# Swaps in a nanobody against an ethanolamine utilization protein

The target is an ethanolamine utilization protein from *Desulfoluna*, possibly just one domain: MDVEALVKAIAAEVLKQVGEESEAPRVFIIGEKTCPKCRAAEKQLGKGHTFLYPDEDPGPGETLRRIVPYLSIRHMADMAAGRADGPLMEKVLAALLAGQPVEVVEYEYKRYADTAPEGLMRLFEGQEAALASFGLSPMDTTKRDTIRIRKPLVTEADVAGAGEQGATELRLPADAQVTPLAVESARDLGITLTRG

The starting nanobody, numbered sequentially along its chain, is: QVQLQQSGGGLVQAGGSLRLSCAASGRTSSIYAMGWFRQAPGKEREFVGGILRGLTTATYADSVRGRFTISRDDAKATVYLQMNSLKPEDTAVYYCATLSVYIISGRPSEYEIWGQGTQVTVSS

In silico complex, binder last:
């Protein structure tokens, strides 16, 4: 058996397994792909995600999060009454009926906090609370993104790739070796390395 | 050269909360990671969570994620474990431990210095 051929085969298998183990989180953006609010939501979540839109084939795999980039006053009022106006809000309502949480990045009504009458703001706040009870609530910016790696050796490139995917934690096998440069990279990027 | 002094703990009913403290003294500049472990009677020490020096985010075992919070006060060289929504299965002696490397480990055998332990008892 040719040792060089064996080493290449092992390297190829390791690279294949890395790809299979490091899939980007899938985020369903309930909005039109060309909309500036959708682009802003993508930027806020980071490039380390697979963003899916309503008119695209979702492919296999579970969707990690469902995001409404912008909820207008009109749509908020309709949804609080259990109505969905238009195909985007129909997808929101369908998700809620299936018991799937949906997160809102921006509520239009909050832009008027300094000018709108108190009674009107209380109405909007009541509608938001009703929506939260349905599972449609503000985006949770404190949620950690964890990526797991099943490699025997963890390098700076692995850490950098995790950072590009928006991870704040990288979980490793208990017996994984971590290079000194990977440790330094994780520290610089604010990524927690956890072994075991 | 490094000593860990734990405080907090006690008896609480299910659903209750407790806060544990772990204060380091001595040559604390060598401490890069602090971990929390627990040991129920007749069982091995089990990882609860840990935090790296200089970071505000921690990592947790799946069994406590969302209920326990680890925080750090670098000026006091102290790490805290806030335990909420406690369950009878959380009953254990809780230990803090330190590492001189910038990685959190779930393996007790990798930790160098250990606190004295604090009993937490959760009654139904």
């Amino acid at each position: 058996m040719d040792v060089e051929a064996l080493v290449k085969a092992i390297a190829a298998e390791v690279l294949k397994q890395v790809g299979e183990e490091s899939e980007a989180p899938r985020v369903f953006i309930i909005g039109e792909k060309t909309c500036p609010k959708c682009r802003a939501a993508e930027k806020q979540l980071g490039k380390g995600h697979t963003f899916l839109y309503p008119d695209e084939d979702p492919g296999p795999g579970e969707t990690l999060r469902r995001i409404v980039p912008y909820l207008s006053i009109r749509h908020m009022a309709d949804m609080a009454a259990g109505r969905a106006d238009g195909p985007l809000m129909e997808k929101v309502l369908a998700a809620l009926l299936a018991g799937q949480p949906v997160e809102v990045v921006e509520y239009e009504y909050k832009r008027y906090a300094d000018t709108a009458p108190e009674g009107l703001m209380r109405l909007f706040e009541g509608q938001e609370a009703a929506l939260a009870s349905f599972g449609l609530s503000p985006m949770d910016t404190t949620k950690r993104d964890t990526i797991r790696i099943r490699k025997p050796l963890v390098t700076e490139a692995d850490v950098a790739g995790a950072g590009e995917q928006g991870a704040t934690e990288l979980r490793l096998p208990a017996d994984a070796q971590v290079t000194p440069l990977a440790v330094e990279s994780a520290r610089d990027l604010g990524i927690t390395l956890t072994r075991g | 050269q490094v000593q860990l002094q734990q405080s907090g703990g006690g008896l609480v009913q299910a659903g209750g909360s407790l806060r544990l403290s772990c204060a380091a003294s001595g040559r604390t500049s060598s401490i890069y990671a602090m971990g929390w472990f627990r040991q129920a009677p007749g069982k091995e020490r089990e990882f609860v969570g840990g935090i790296l020096r200089g970071l505000t985010t921690a990592t947790y075992a799946d069994s406590v994620r969302g209920r326990f919070t680890i925080s750090r006060d670098d000026a006091k060289a102290t790490v805290y474990l806030q335990m909420n929504s406690l369950k009878p299965e959380d009953t254990a002696v809780y230990y803090c431990a330190t590492l001189s490397v910038y990685i959190i480990s779930g393996r007790p055998s990798e930790y160098e210095i250990w606190g004295q332990g604090t009993q937490v008892t959760v009654s139904s």

Every structure and binding outcome here is predicted, and none is measured.

## I104L

Suppose the binder carries I104L in CDR3. Would it be a poorer binder?

No, it is predicted to be about as good as before. Leucine keeps isoleucine's size and greasiness while moving the branch point. Neither version settles reliably on the target, and the starting design remains the parent.

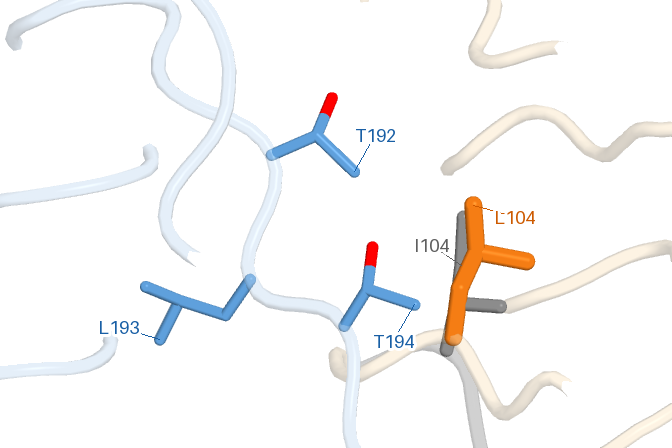
I104L is shown near target T192, L193 and T194, with the old side chain gray, the new one orange and target residues blue. In every panel, a dashed line is a polar contact in that particular model; a bond that most other predictions lack is treated as absent in the text.

## L52F + Y102H

Sort L52F + Y102H, in the binder's CDR2 and CDR3, into a bin: stronger, weaker or unchanged binding.

Weaker, by prediction. Position 52 gains an aromatic ring, while 102 gets a smaller, more polar one. With no dependable placement, contacts cannot explain the drop. The parent stays.

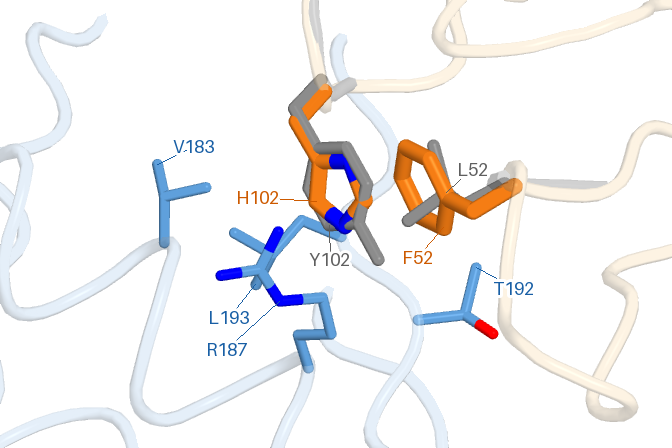
L52F + Y102H is shown with target V183, R187, T192 and L193, the parent overlaid on the mutant's pose.

## I103G + R107N

Might the CDR3 mutant I103G + R107N be expected to bind more poorly?

Yes, poorer binding is expected. Glycine removes a hydrophobic side chain and may loosen the loop, while asparagine removes a positive charge. The binding mode remains uncertain, and neither swap is kept.

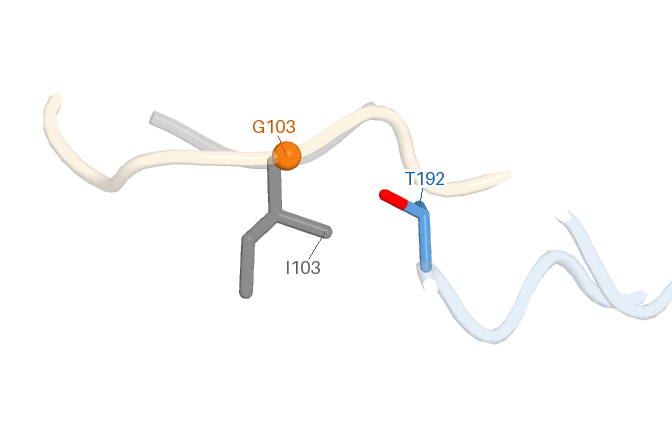
I103G is shown with target T192, the parent overlaid on the mutant's pose.

## I104Q + R107W

Does the I104Q + R107W mutant hold onto the target as well as the parent?

No, it is modelled as holding on less well. Binder position 104 turns polar and 107 becomes a bulky aromatic. No trustworthy contacts emerge to separate their effects, and both are dropped.

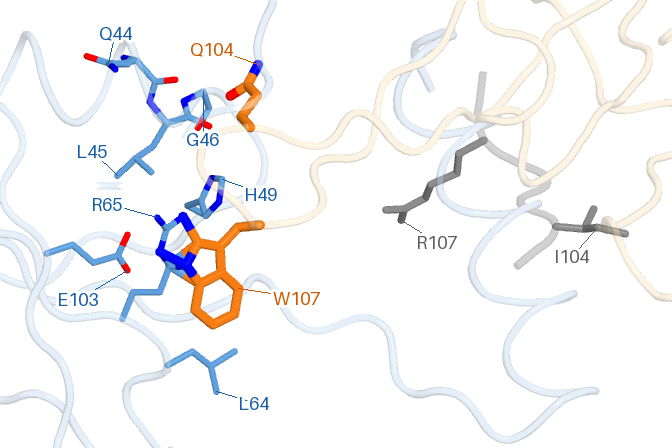
I104Q + R107W is overlaid with the parent near target Q44, L45, H49 and L64.

## T59N + I103Y

Does T59N + I103Y enhance binding?

No, it reduces predicted binding. The binder's CDR2 trades a hydroxyl for an amide, and CDR3 trades a branched hydrocarbon for a phenol ring. Placement is still unreliable, so the cause is unclear. The parent stands.

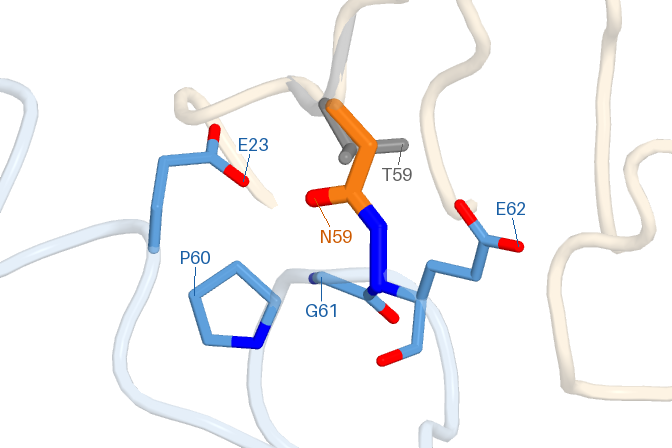
T59N is overlaid with the parent near target E23, P60, G61 and E62.

## I104P + E110Q

Suppose CDR3 carries I104P + E110Q. Would this make a poorer binder?

Yes, a poorer one is predicted. Proline restricts the backbone and removes its hydrogen-bond donor, while glutamine erases a negative charge. No credible interface shows whether either matters, and the pair is discarded.

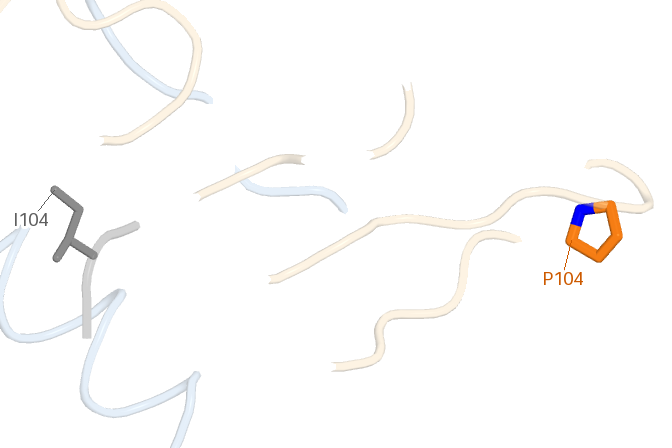
I104P is overlaid with the parent, with no target residue close enough to draw.

## L52F + R107L

Where does L52F + R107L belong: stronger, weaker or unchanged binding?

Weaker, as computed. Binder position 52 grows and 107 becomes hydrophobic, yet the extra greasy surface yields no settled pose. The parent is retained.

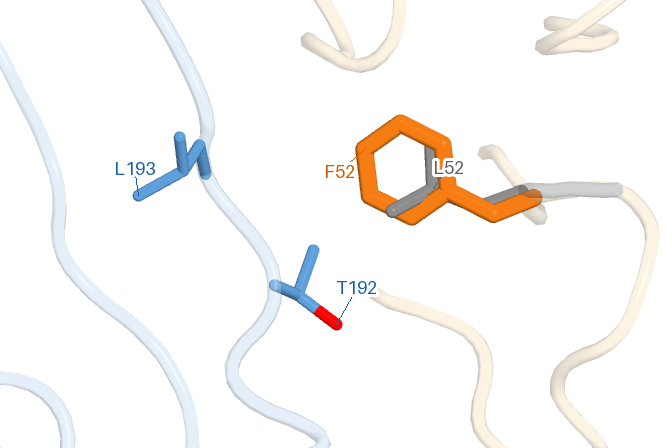
L52F is overlaid with the parent near target T192 and L193.

## L55Q + I104Y

Might L55Q + I104Y be expected to bind more poorly?

Yes, binding should be poorer. The binder loses an aliphatic side chain in CDR2 and another in CDR3, each to a hydrogen-bonding one. Its position is too uncertain to explain the result, and neither swap survives.

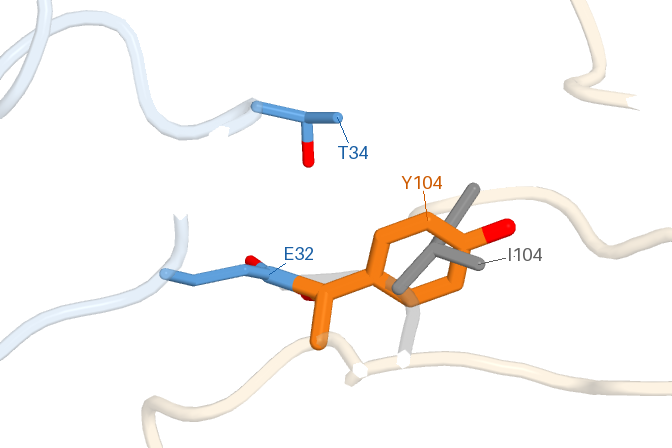
I104Y is overlaid with the parent near target E32 and T34.

## I104L + G106P

Does the CDR3 mutant I104L + G106P hold on as well as the parent?

No, its predicted hold is weaker. Since I104L alone changes little, suspicion falls on proline, which stiffens a flexible position. No reliable pose confirms that mechanism, and the parent stays.

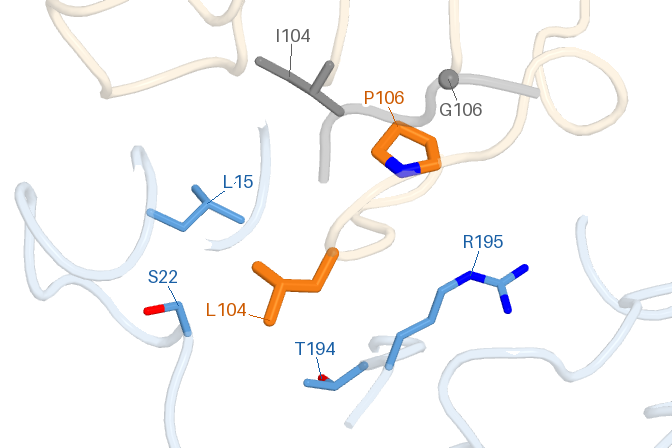
I104L + G106P is overlaid with the parent near target L15, S22, T194 and R195.

## Y102F + S105A

Does Y102F + S105A enhance binding?

No, computed binding declines. Each swap strips a hydroxyl from the binder's CDR3, but without a well-defined complex, lost hydrogen bonds cannot be blamed. Both are set aside.

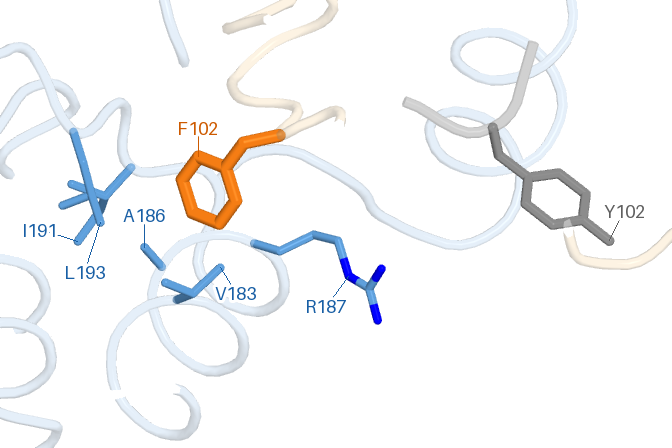
Y102F is overlaid with the parent near target V183, A186, R187 and L193.

## Y102T

Suppose the binder carries only Y102T. Would it bind more poorly?

Yes, according to the prediction. Threonine keeps a hydroxyl but gives up the ring, suggesting that bulk matters here, although the pose remains doubtful. The starting design is still the parent.

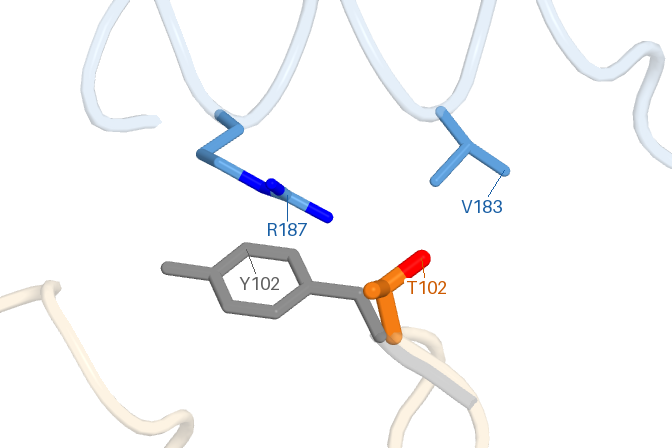
Y102T is shown near target V183 and R187.

## Y102W + R107F

Sort the CDR3 mutant Y102W + R107F into a bin: stronger, weaker or unchanged binding.

Stronger, by prediction, and a defined interface appears where the parent has none. Binder W102 lies against the target's helical V183, A186 and R187 and its strand residue L193. Binder F107 rests on target A174, R195 and G196.

Tryptophan's broad face plausibly covers the nonpolar surface between helix and strand better than the smaller residues tried at 102. Phenylalanine may suit its site because it can lie along R195's hydrocarbon stem without bringing a like charge. Neither swap is tested alone, so the credit belongs to the pair. This mutant becomes the parent.

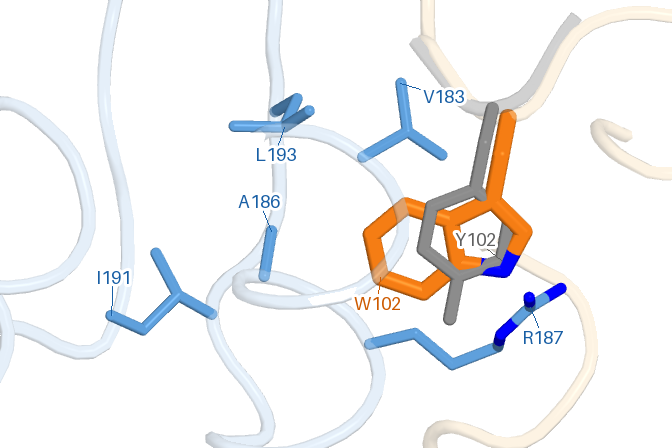
Y102W is overlaid with the preceding parent near target V183, A186, R187 and L193.

## L52F + I104D

Might L52F + I104D be expected to bind more poorly?

Yes, far poorer binding is expected. In the parent, binder L52 touches target T192. Binder I104 leans on target T192 and T194 and forms backbone hydrogen bonds with L193 and R195. The mutant loses this well-defined arrangement.

Aspartate may be costly to bury against the strand, or phenylalanine may crowd T192. Every mutant containing L52F fares worse in prediction, but each carries a second swap. The parent is kept.

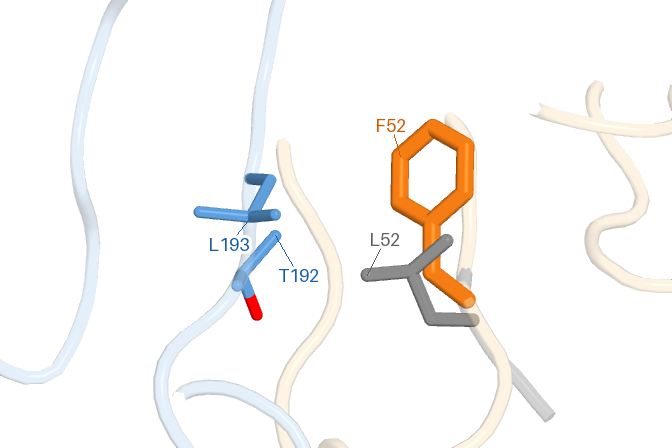
L52F is shown near target T192 and L193, the mutant overlaid on the parent's pose.

## I104M

Does the I104M mutant hold onto the target as well as the parent?

Yes, and it is predicted to hold on even better. Binder M104 keeps the backbone bonds to target L193 and R195 and the contact with T194, but leaves T192. The pose shifts, separating binder W102 from target L193 and binder I103 from target R195.

These losses do not explain the gain. Perhaps flexible, unbranched methionine lets the paired backbones sit more comfortably. M104 passes into the new parent.

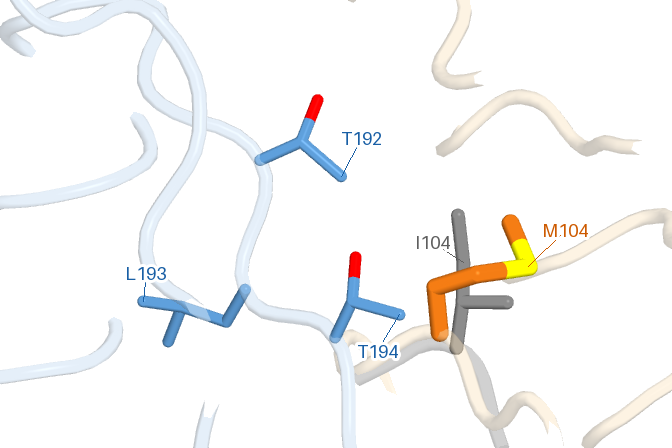
I104M is shown with target T192, L193 and T194.

## M104L + G106I

Does M104L + G106I enhance binding?

Yes, it greatly enhances predicted binding. Like methionine, binder L104 bonds through its backbone to target L193 and R195 and touches T194. Binder I106 preserves glycine's backbone bond to R195 and adds side-chain contact with G196, the target's last residue. Elsewhere, binder Y60 loses a backbone hydrogen bond to target R171, and F107 parts from R195.

Isoleucine may help by covering G196 and favoring an extended backbone, though leucine could also contribute. Both swaps are carried forward.

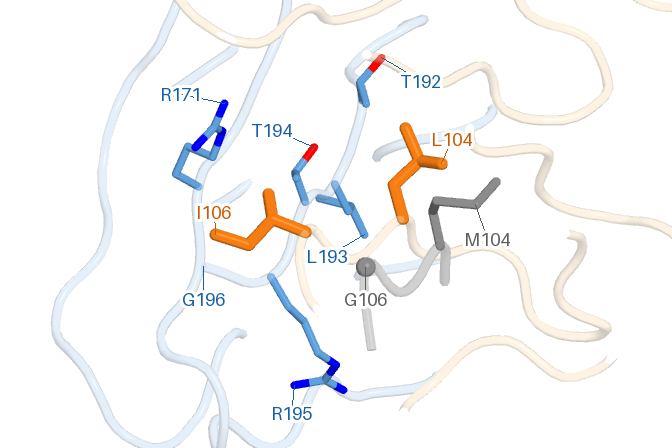
M104L + G106I is shown with target R171 and T192 through G196.

## L104V + S105A

Suppose the binder carries L104V + S105A. Would it be a poorer binder?

Yes, a far poorer one is predicted. The parent's L104 pairs with the target strand and contacts T194, while its S105 only grazes R195. The mutant has no dependable pose. Valine may be too short to cover T194, or serine's hydroxyl may support the loop; the joint change leaves this open. The parent stays.

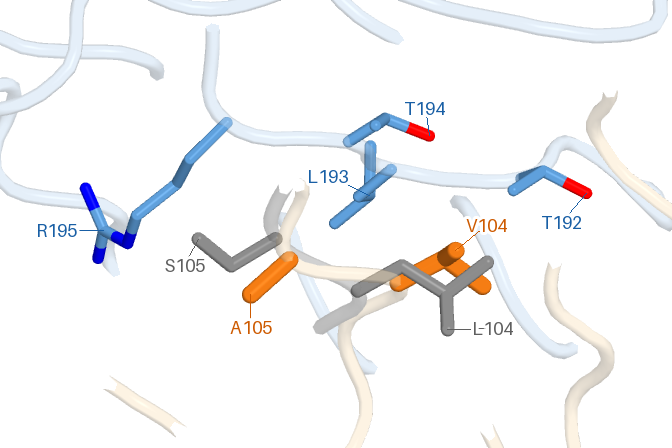
L104V + S105A is shown with target T192 through R195, the mutant overlaid on the parent's pose.

## What this target wants from a binder

The best design carries Y102W + I104L + G106I + R107F and is predicted to bind far better than the start, through a well-defined interface: QVQLQQSGGGLVQAGGSLRLSCAASGRTSSIYAMGWFRQAPGKEREFVGGILRGLTTATYADSVRGRFTISRDDAKATVYLQMNSLKPEDTAVYYCATLSVWILSIFPSEYEIWGQGTQVTVSS

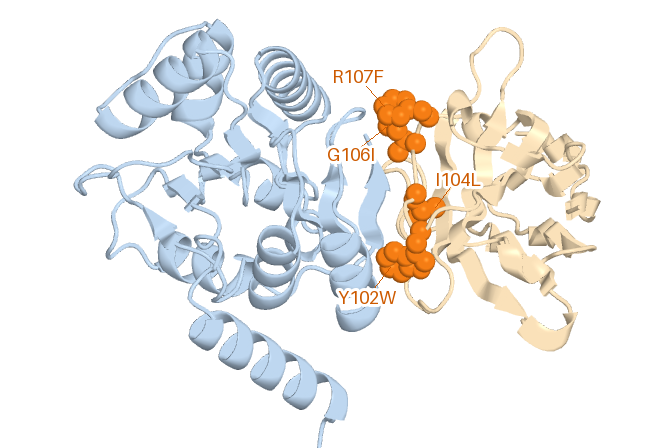
The final complex shows the target in pale blue, the binder in pale orange and side chains differing from the start as orange spheres.

The predictions favor a CDR3 that runs along the target's terminal strand, with binder positions 104 and 106 making backbone hydrogen bonds to it. Hydrophobic side chains surround that pairing: leucine or methionine at 104 against target T194, and isoleucine at 106 against G196. Aromatics flank it, with binder W102 spanning target V183, A186, R187 and L193, and binder F107 covering A174 and G196. Binder I103 touches target V178, L193 and R195.

Outside CDR3, binder L52, L55 and T59 gather on target T192, with L55 also reaching G190 and T59 hydrogen-bonding to E169. The binder's framework R65 meets target T142.

The predictions disfavor shrinking binder position 102. They also caution against polar, charged or short side chains at 104, proline at 104 or 106, phenylalanine at 52 and alanine at 105, though these warnings all rest on paired swaps.